# Side-chain replacements in a nanobody against a DUF3887 domain

The target is a DUF3887 domain-containing protein from Roseovarius.

Target sequence: MFRLFAALLSLLAVSLATPSTAQEPPESIFRDYEHMRSVMDDGMMNRKIVMLMRAFGASDEMTTEELQRLEAQVQALFPQPLETVEIVKSEKLGENWTREMYVYYSGIDYIYAFALFHTRPDAVIAVNFKFNTDPMALLAEF

Starting nanobody, numbered sequentially along the chain: DVQLQESGGGLVQAGGSLRLSCAASGSISDFYKMGWWRQAPGKEREFVARILVGVNTKLADSVKGRFTISIDSAENTLALQMNRLKPEDTAVYYCFASTYERYWGQGTQVTVSS

Predicted structure:
Amino acid sequence: MFRLFAALLSLLAVSLATPSTAQEPPESIFRDYEHMRSVMDDGMMNRKIVMLMRAFGASDEMTTEELQRLEAQVQALFPQPLETVEIVKSEKLGENWTREMYVYYSGIDYIYAFALFHTRPDAVIAVNFKFNTDPMALLAEF
Amino acid sequence: DVQLQESGGGLVQAGGSLRLSCAASGSISDFYKMGWWRQAPGKEREFVARILVGVNTKLADSVKGRFTISIDSAENTLALQMNRLKPEDTAVYYCFASTYERYWGQGTQVTVSS
């Protein structure tokens, strides 16, 4: 990962990784469950997939180009915002771990999401996040 | 601040193996996610593997069946075992770890000759 550079600093970045700089804001970390859900619902309902996936930590696994292609695919399948959300399934794993499946829809246009998260006293950590138009793919996570 | 240091890179013939290690300042148990990316000259960085600590692992399709990611609790290191190496695996390999913030190592060169 490379950051803001002066011309001289960018030449150094070409030959070596740059020195450590200020860290990017944390991904996957939310104030609480309500904050996580607000970000999730906005991303899913408004098909803001690049923002959504980054908020849930996808930058550790996907490039910007991959995320942009995924967003284009979702927006082609769902050209209008989705208006309704429901929790399909919610299951505790011990005391502080939860896995949940959600559905977002307008009419008969359905898309589903899955989150695995760790609830701490001061934060909610999203450990895994997926979405799919096939609900069976996400129900298998239970 | 957290510092990550990769080791284990080098030159190897195609079909050979290497084991990369990533040592962290402080306890590895403080991270919820660790992993590896790589960058070949003139290319974008590419995801290789990650571990959600205590949960599961994921590998890029291009390395499945050849690479294994693990944590060595006794040595307090993240490891990447790379088997059946190919010339296209030639790259600088970067370790990363995430807590509240995301941290990167300096990278270690892996060169696979035919």
């Amino acid at each position: 990962m490379f950051r803001l550079f002066a011309a001289l600093l960018s030449l150094l970045a070409v030959s070596l990784a740059t020195p450590s700089t200020a860290q990017e804001p944390p991904e996957s970390i939310f104030r609480d469950y309500e904050h996580m859900r607000s970000v999730m619902d906005d991303g899913m309902m408004n098909r803001k997939i690049v923002m959504l996936m980054r908020a849930f930590g996808a930058s550790d696994e996907m490039t910007t180009e991959e995320l942009q292609r995924l967003e284009a695919q979702v927006q082609a399948l769902f050209p209008q915002p989705l208006e309704t959300v429901e929790i399909v399934k919610s299951e505790k794993l011990g005391e502080n771990w939860t896995r949940e499946m959600y559905v977002y829809y307008s009419g008969i246009d359905y898309i589903y999401a899955f989150a695995l998260f760790h609830t701490r006293p001061d934060a909610v950590i999203a450990v895994n996040f997926k979405f799919n138009t096939d609900p069976m793919a996400l129900l298998a996570e239970f | 601040d957290v510092q990550l240091q990769e080791s284990g890179g080098g030159l190897v013939q195609a079909g050979g193996s290497l084991r990369l290690s990533c040592a962290a300042s402080g306890s590895i148990s403080d991270f919820y996610k660790m992993g590896w990316w790589r960058q070949a000259p003139g290319k974008e960085r590419e995801f290789v593997a990650r571990i959600l600590v205590g949960v599961n692992t994921k590998l890029a399709d291009s390395v499945k069946g050849r690479f294994t990611i693990s944590i060595d609790s006794a040595e307090n290191t993240l490891a990447l075992q790379m088997n059946r190496l190919k010339p296209e695996d030639t790259a600088v390999y970067y370790c990363f770890a995430s807590t509240y913030e995301r941290y990167w190592g300096q990278g270690t060169q892996v060169t696979v000759s035919s």

All structures and binding effects described here are computed, not measured.

## Arginine 50 to valine and lysine 58 to arginine

With these two replacements in the nanobody's CDR2 loop, computed binding goes down. One removes a positive charge and the other conserves one. Neither the starting nanobody nor the variant settles into a reliable pose, so no contact explains the loss, and the parent sequence stays.

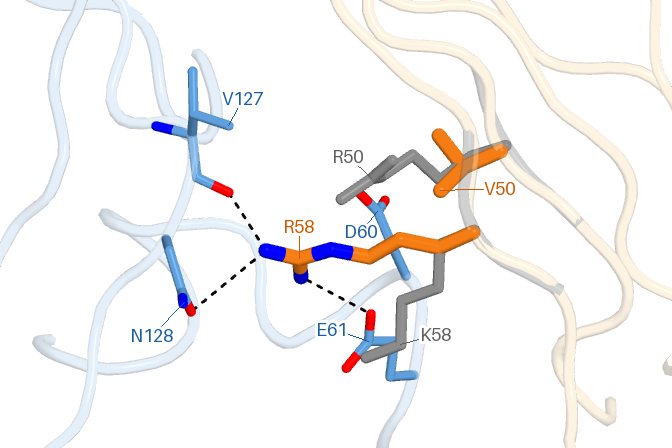
Arginine 50 to valine and lysine 58 to arginine, with the old binder overlaid on the new pose, old side chains in gray, new ones in orange, and target Asp60, Glu61, Val127 and Asn128 in blue. Each close-up shows one of several predicted models, with close polar atoms joined by dashes; only those that persist from model to model count as bonds in the text.

## Leucine 52 to proline and arginine 102 to isoleucine

This variant is predicted to weaken binding and is discarded. Proline restricts the CDR2 backbone, while isoleucine removes a charge from CDR3. With the pose still uncertain, either could be responsible.

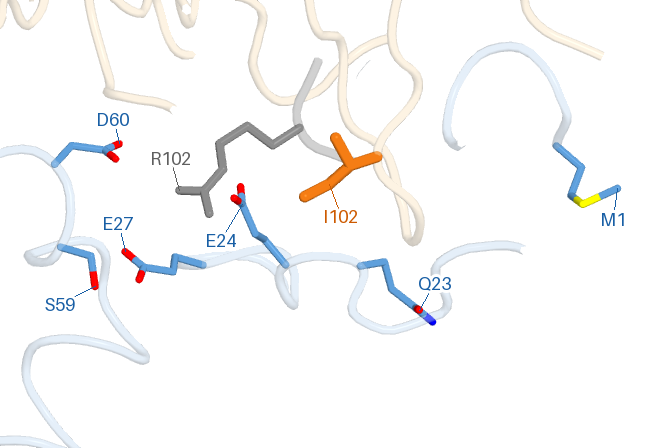
Arginine 102 to isoleucine, shown with target Glu24, Glu27, Ser59 and Asp60.

## Tyrosine 32 to valine and lysine 33 to tyrosine

Computed binding falls when these neighbors in CDR1 are replaced. The aromatic ring effectively moves along by one position and a positive charge disappears. No dependable pose emerges, and neither replacement is kept.

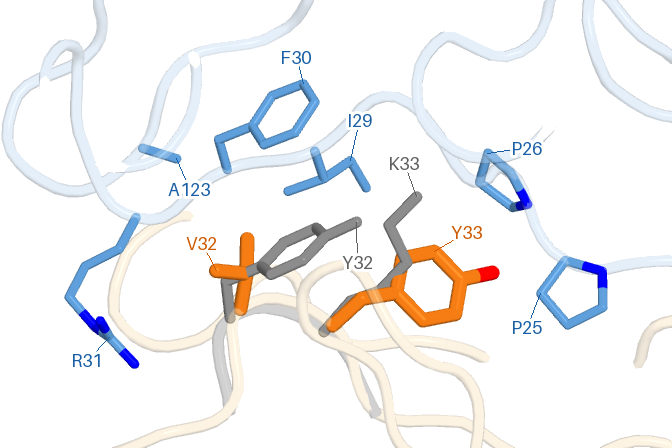
Tyrosine 32 to valine and lysine 33 to tyrosine near target Pro26, Ile29 and Phe30, with the old binder overlaid on the new pose.

## Lysine 58 to glycine and arginine 102 to leucine

Together, these replacements are predicted to weaken binding, so the parent sequence stands. CDR2 and CDR3 each lose a positive charge, but the nanobody's placement is too uncertain to identify a lost interaction.

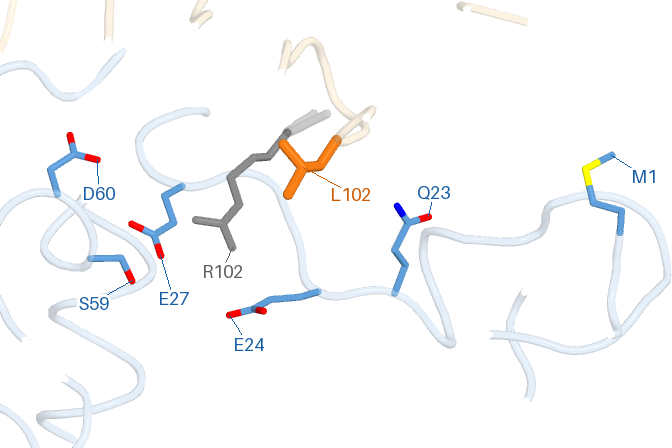
Arginine 102 to leucine, shown with target Glu24, Glu27, Ser59 and Asp60.

## Tyrosine 32 to valine and phenylalanine 96 to tyrosine

For this pair, computed binding goes down and the variant is dropped. CDR1 gives up an aromatic ring, and a ring in CDR3 acquires a hydroxyl. There is again no trustworthy interface to interpret.

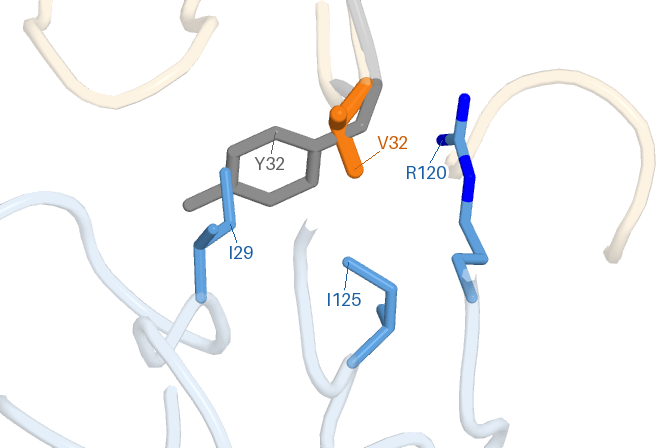
Tyrosine 32 to valine near target Ile29, Arg120 and Ile125, with the old binder overlaid on the new pose.

## Arginine 50 to isoleucine and lysine 58 to tyrosine

Making both CDR2 positions uncharged is predicted to weaken binding. The pose remains unresolved and the parent sequence is retained. Every variant so far that lowers the nanobody's positive charge has fared worse, a suggestive pattern, although each carries two replacements.

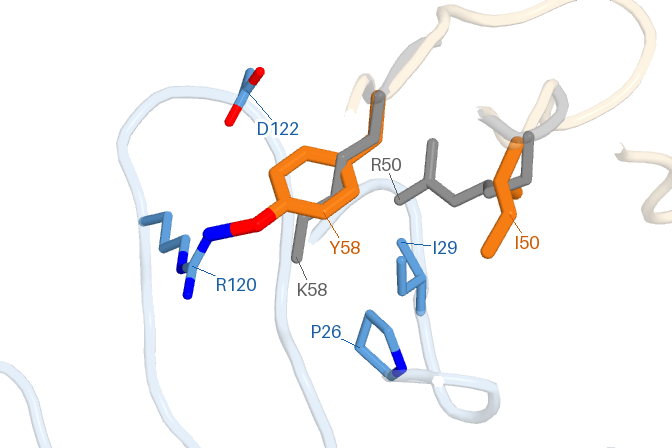
Arginine 50 to isoleucine and lysine 58 to tyrosine near target Pro26, Ile29, Arg120 and Asp122, with the old binder overlaid on the new pose.

## Arginine 102 to tyrosine and tyrosine 103 to aspartate

Computed binding declines with these CDR3 replacements, which are set aside. They remove a positive charge and add a negative one. That could disfavor an acidic target surface, though no reliable pose is available to confirm it.

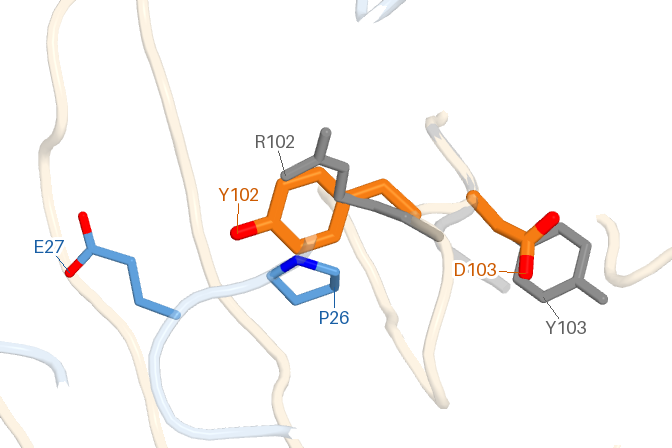
Arginine 102 to tyrosine and tyrosine 103 to aspartate near target Pro26 and Glu27, with the old binder overlaid on the new pose.

## Serine 98 to arginine

This single CDR3 replacement is predicted to strengthen binding, and the variant becomes the parent sequence. A well-defined pose now appears. The nanobody's Arg98 forms salt bridges with target Glu27 and Asp60, donates a hydrogen bond to the Glu27 backbone, and lies against Asp60.

Serine is short and neutral, whereas arginine ends in a broad, positive group able to engage several acceptors. By linking an acidic loop residue of the target to an acidic helix residue, it probably fixes the nanobody's orientation.

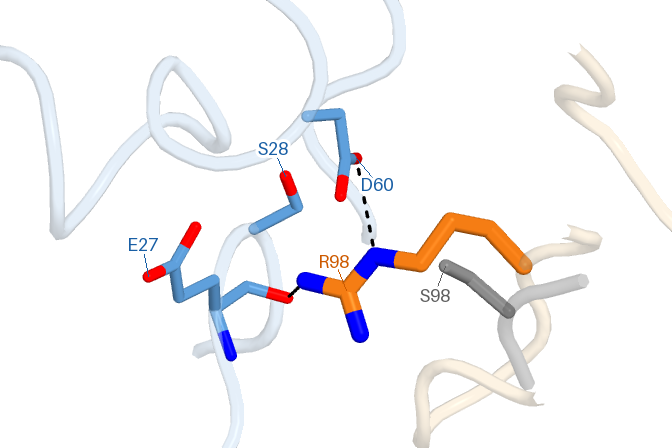
Serine 98 to arginine, shown with target Glu27, Ser28 and Asp60.

## Arginine 102 to lysine

Computed binding is essentially unchanged by this CDR3 replacement, and the parent sequence keeps its arginine. Arg102 forms a salt bridge with target Asp60, rests on Ser59 and hydrogen bonds to its backbone. In a shifted pose, lysine gives up the Ser59 contacts but preserves the salt bridge and packs against Asp60. The shared charge seems to matter more than the exact shape.

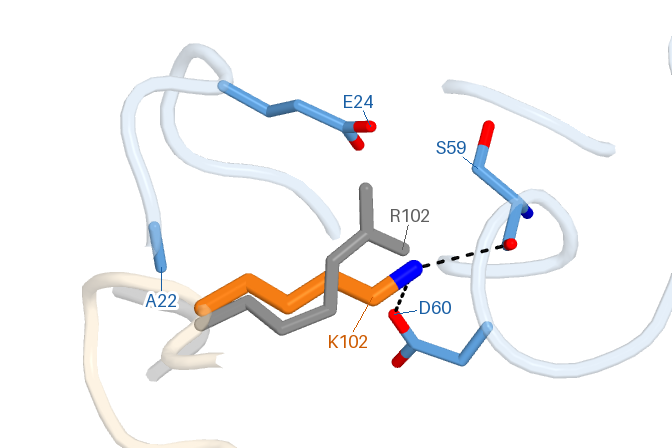
Arginine 102 to lysine, shown with target Glu24, Ser59 and Asp60.

## Phenylalanine 96 to histidine

Here computed binding goes down sharply, and the replacement is rejected. In the parent sequence, Phe96 of CDR3 packs against target Asp60; with histidine, the whole pose becomes uncertain. The smaller, more polar ring may support this part of the interface poorly. The earlier variant containing tyrosine here is consistent with a preference for a nonpolar ring, though it does not isolate the effect.

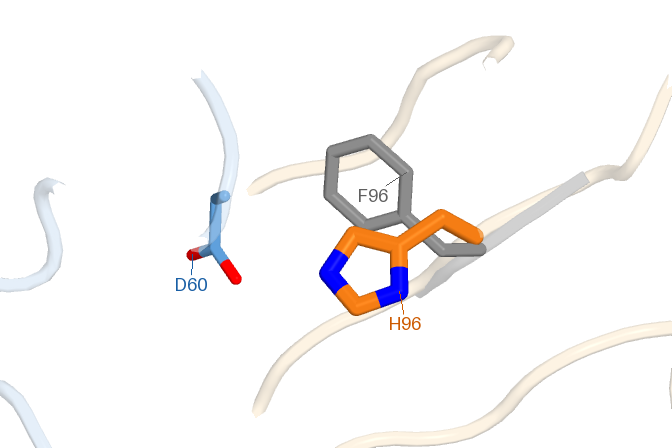
Phenylalanine 96 to histidine beside target Asp60, with the variant overlaid on the earlier design's pose.

## Tyrosine 100 to glutamate

Glutamate at this CDR3 position is predicted to strengthen binding and joins the parent sequence. Tyr100 packs against target Ile29 and Ile125 and hydrogen bonds to Arg120. As the pose shifts, Glu100 keeps the Ile29 contact, loses Ile125 and forms a salt bridge with Arg120.

The charge pair may help in this pose, and so may shedding a bulky ring. Even beside an acidic patch, a negative side chain can be accommodated where it has a positive partner.

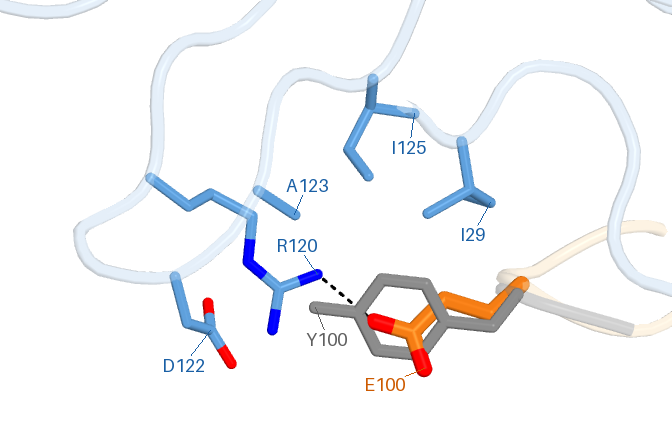
Tyrosine 100 to glutamate, shown with target Ile29, Arg120 and Ile125.

## Valine 53 to proline and arginine 98 to serine

This combination is predicted to weaken binding severely and is not retained. The defined pose is lost. Val53 in CDR2 has no persistent target contact, whereas Arg98 in CDR3 bridges target Glu27 and Asp60. Since introducing that arginine alone established the pose, its removal is the likelier cause, although proline may contribute.

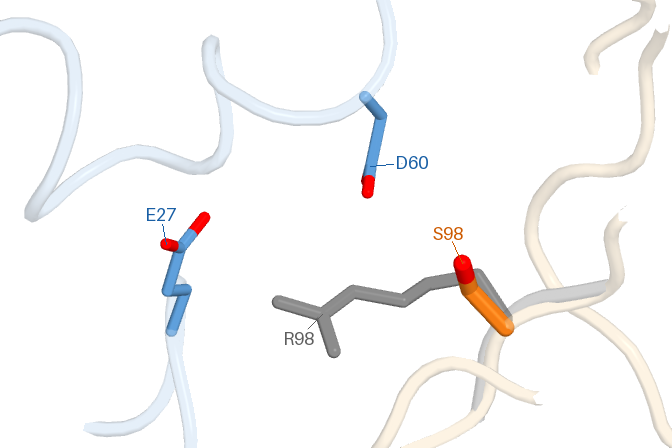
Arginine 98 to serine beside target Glu27 and Asp60, with the variant overlaid on the earlier design's pose.

## Lysine 33 to arginine and glutamate 101 to methionine

Computed binding goes up with this pair, and both replacements are carried forward. In CDR1, Lys33 lies against target Asp60 and forms salt bridges with Asp60 and Glu61. Arg33 retains only the Asp60 bridge from these, but adds hydrogen bonds to target Ser28 and the backbone of Val127. In CDR3, Glu101 has no lasting contact, while Met101 packs against target Glu24 and Pro26.

The pose shifts too. The nanobody's Glu100 gains a backbone-to-backbone hydrogen bond with target Glu27 and loses its bridge to Arg120, and its Tyr32 leaves target Val127. Arginine's extra hydrogen bonding and the exchange of an unpaired negative charge for a nonpolar chain are both plausible benefits, but they cannot be separated.

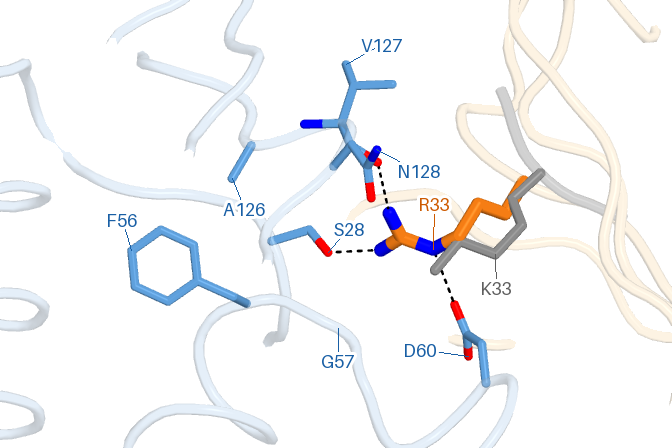
Lysine 33 to arginine, shown with target Ser28, Asp60, Ala126 and Val127.

## Leucine 52 to isoleucine and glutamate 100 to valine

These replacements are predicted to strengthen binding, giving a new parent sequence. Their own contacts are unchanged: Ile52 in CDR2 rests on target Asn128, and Val100 in CDR3 keeps the Ile29 packing and the backbone hydrogen bond to Glu27. Elsewhere, the nanobody's Tyr32 regains target Val127 and its Lys58 packs against Glu61.

Glu100 has already lost its salt bridge in the parent sequence, so a compact nonpolar side chain may now suit the neighboring isoleucine better. The replacement at position 52 could also account for the gain.

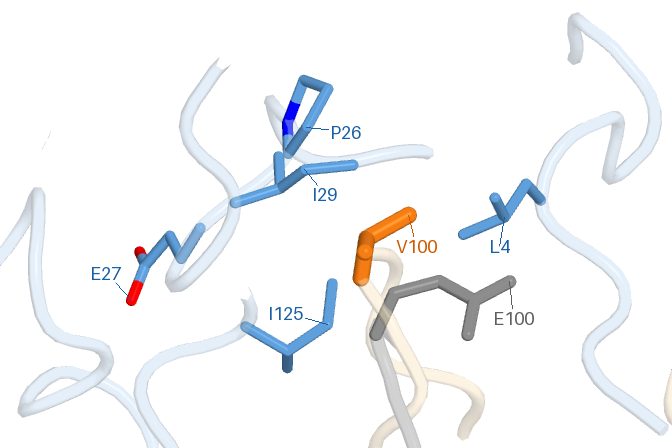
Glutamate 100 to valine, shown with target Pro26, Glu27, Ile29 and Ile125.

## Valine 53 to proline and threonine 99 to serine

Computed binding rises, and both replacements are kept. Position 53 in CDR2 makes no steady contact as either residue. In CDR3, Thr99 only grazes target Glu27, and Ser99 has no persistent partner. The contacts do not explain the gain, though altered loop conformation might. Proline's tolerance here supports the inference that the earlier collapse came from removing Arg98.

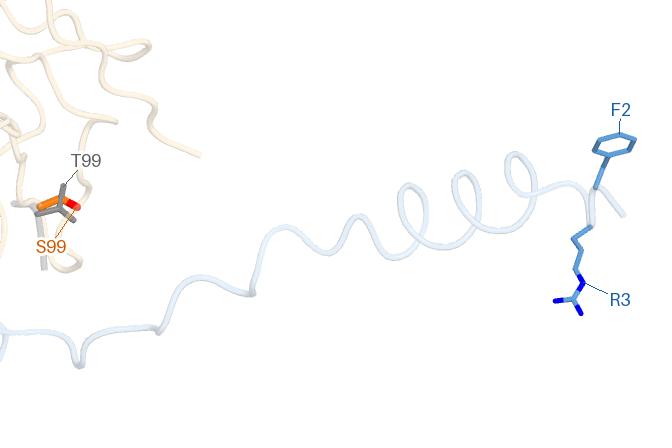
Threonine 99 to serine, shown with target Phe2 and Arg3.

## The resulting nanobody

This variant is the best overall, with a confidently modelled interface and far stronger predicted binding than the starting nanobody. It carries Arg33, Ile52, Pro53, Arg98, Ser99, Val100 and Met101.

Final sequence: DVQLQESGGGLVQAGGSLRLSCAASGSISDFYRMGWWRQAPGKEREFVARIIPGVNTKLADSVKGRFTISIDSAENTLALQMNRLKPEDTAVYYCFARSVMRYWGQGTQVTVSS

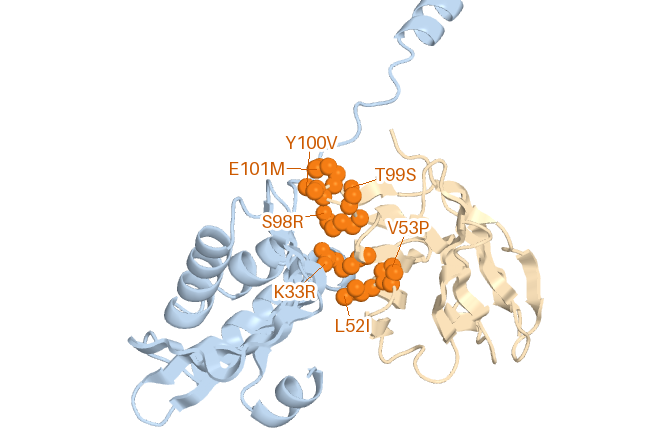
The final complex, with the target in pale blue, the nanobody in pale orange and side chains that differ from the start as orange spheres.

## What the target wants from a binder

The predictions favor positive side chains around the target's acidic residues, especially Asp60. Arginine at nanobody position 98, spanning Glu27 and Asp60, has the clearest support. The nanobody's Arg33 and Arg102 also pair with Asp60, and lysine serves about equally at 102. Its Arg50 and Lys58 pair with neighboring Glu61.

Packing surrounds these charges. The nanobody's Phe96 and framework Trp37 lie against target Asp60, and framework Phe47 against Glu61. Nonpolar Val100 and Met101 cover the target loop at Pro26, with Val100 also reaching Ile29. On the target's strands, the nanobody's Tyr32 meets Trp97, Ile125 and Val127 and hydrogen bonds to His118, while its Ile52 meets Val127 and Asn128 and its Val55 meets Leu116.

The predictions most clearly disfavor serine in place of Arg98 and histidine in place of Phe96. More tentatively, because the evidence comes from paired replacements, they argue against removing positive charge at nanobody positions 33, 50, 58 and 102, or leaving unpaired glutamates at 100 and 101.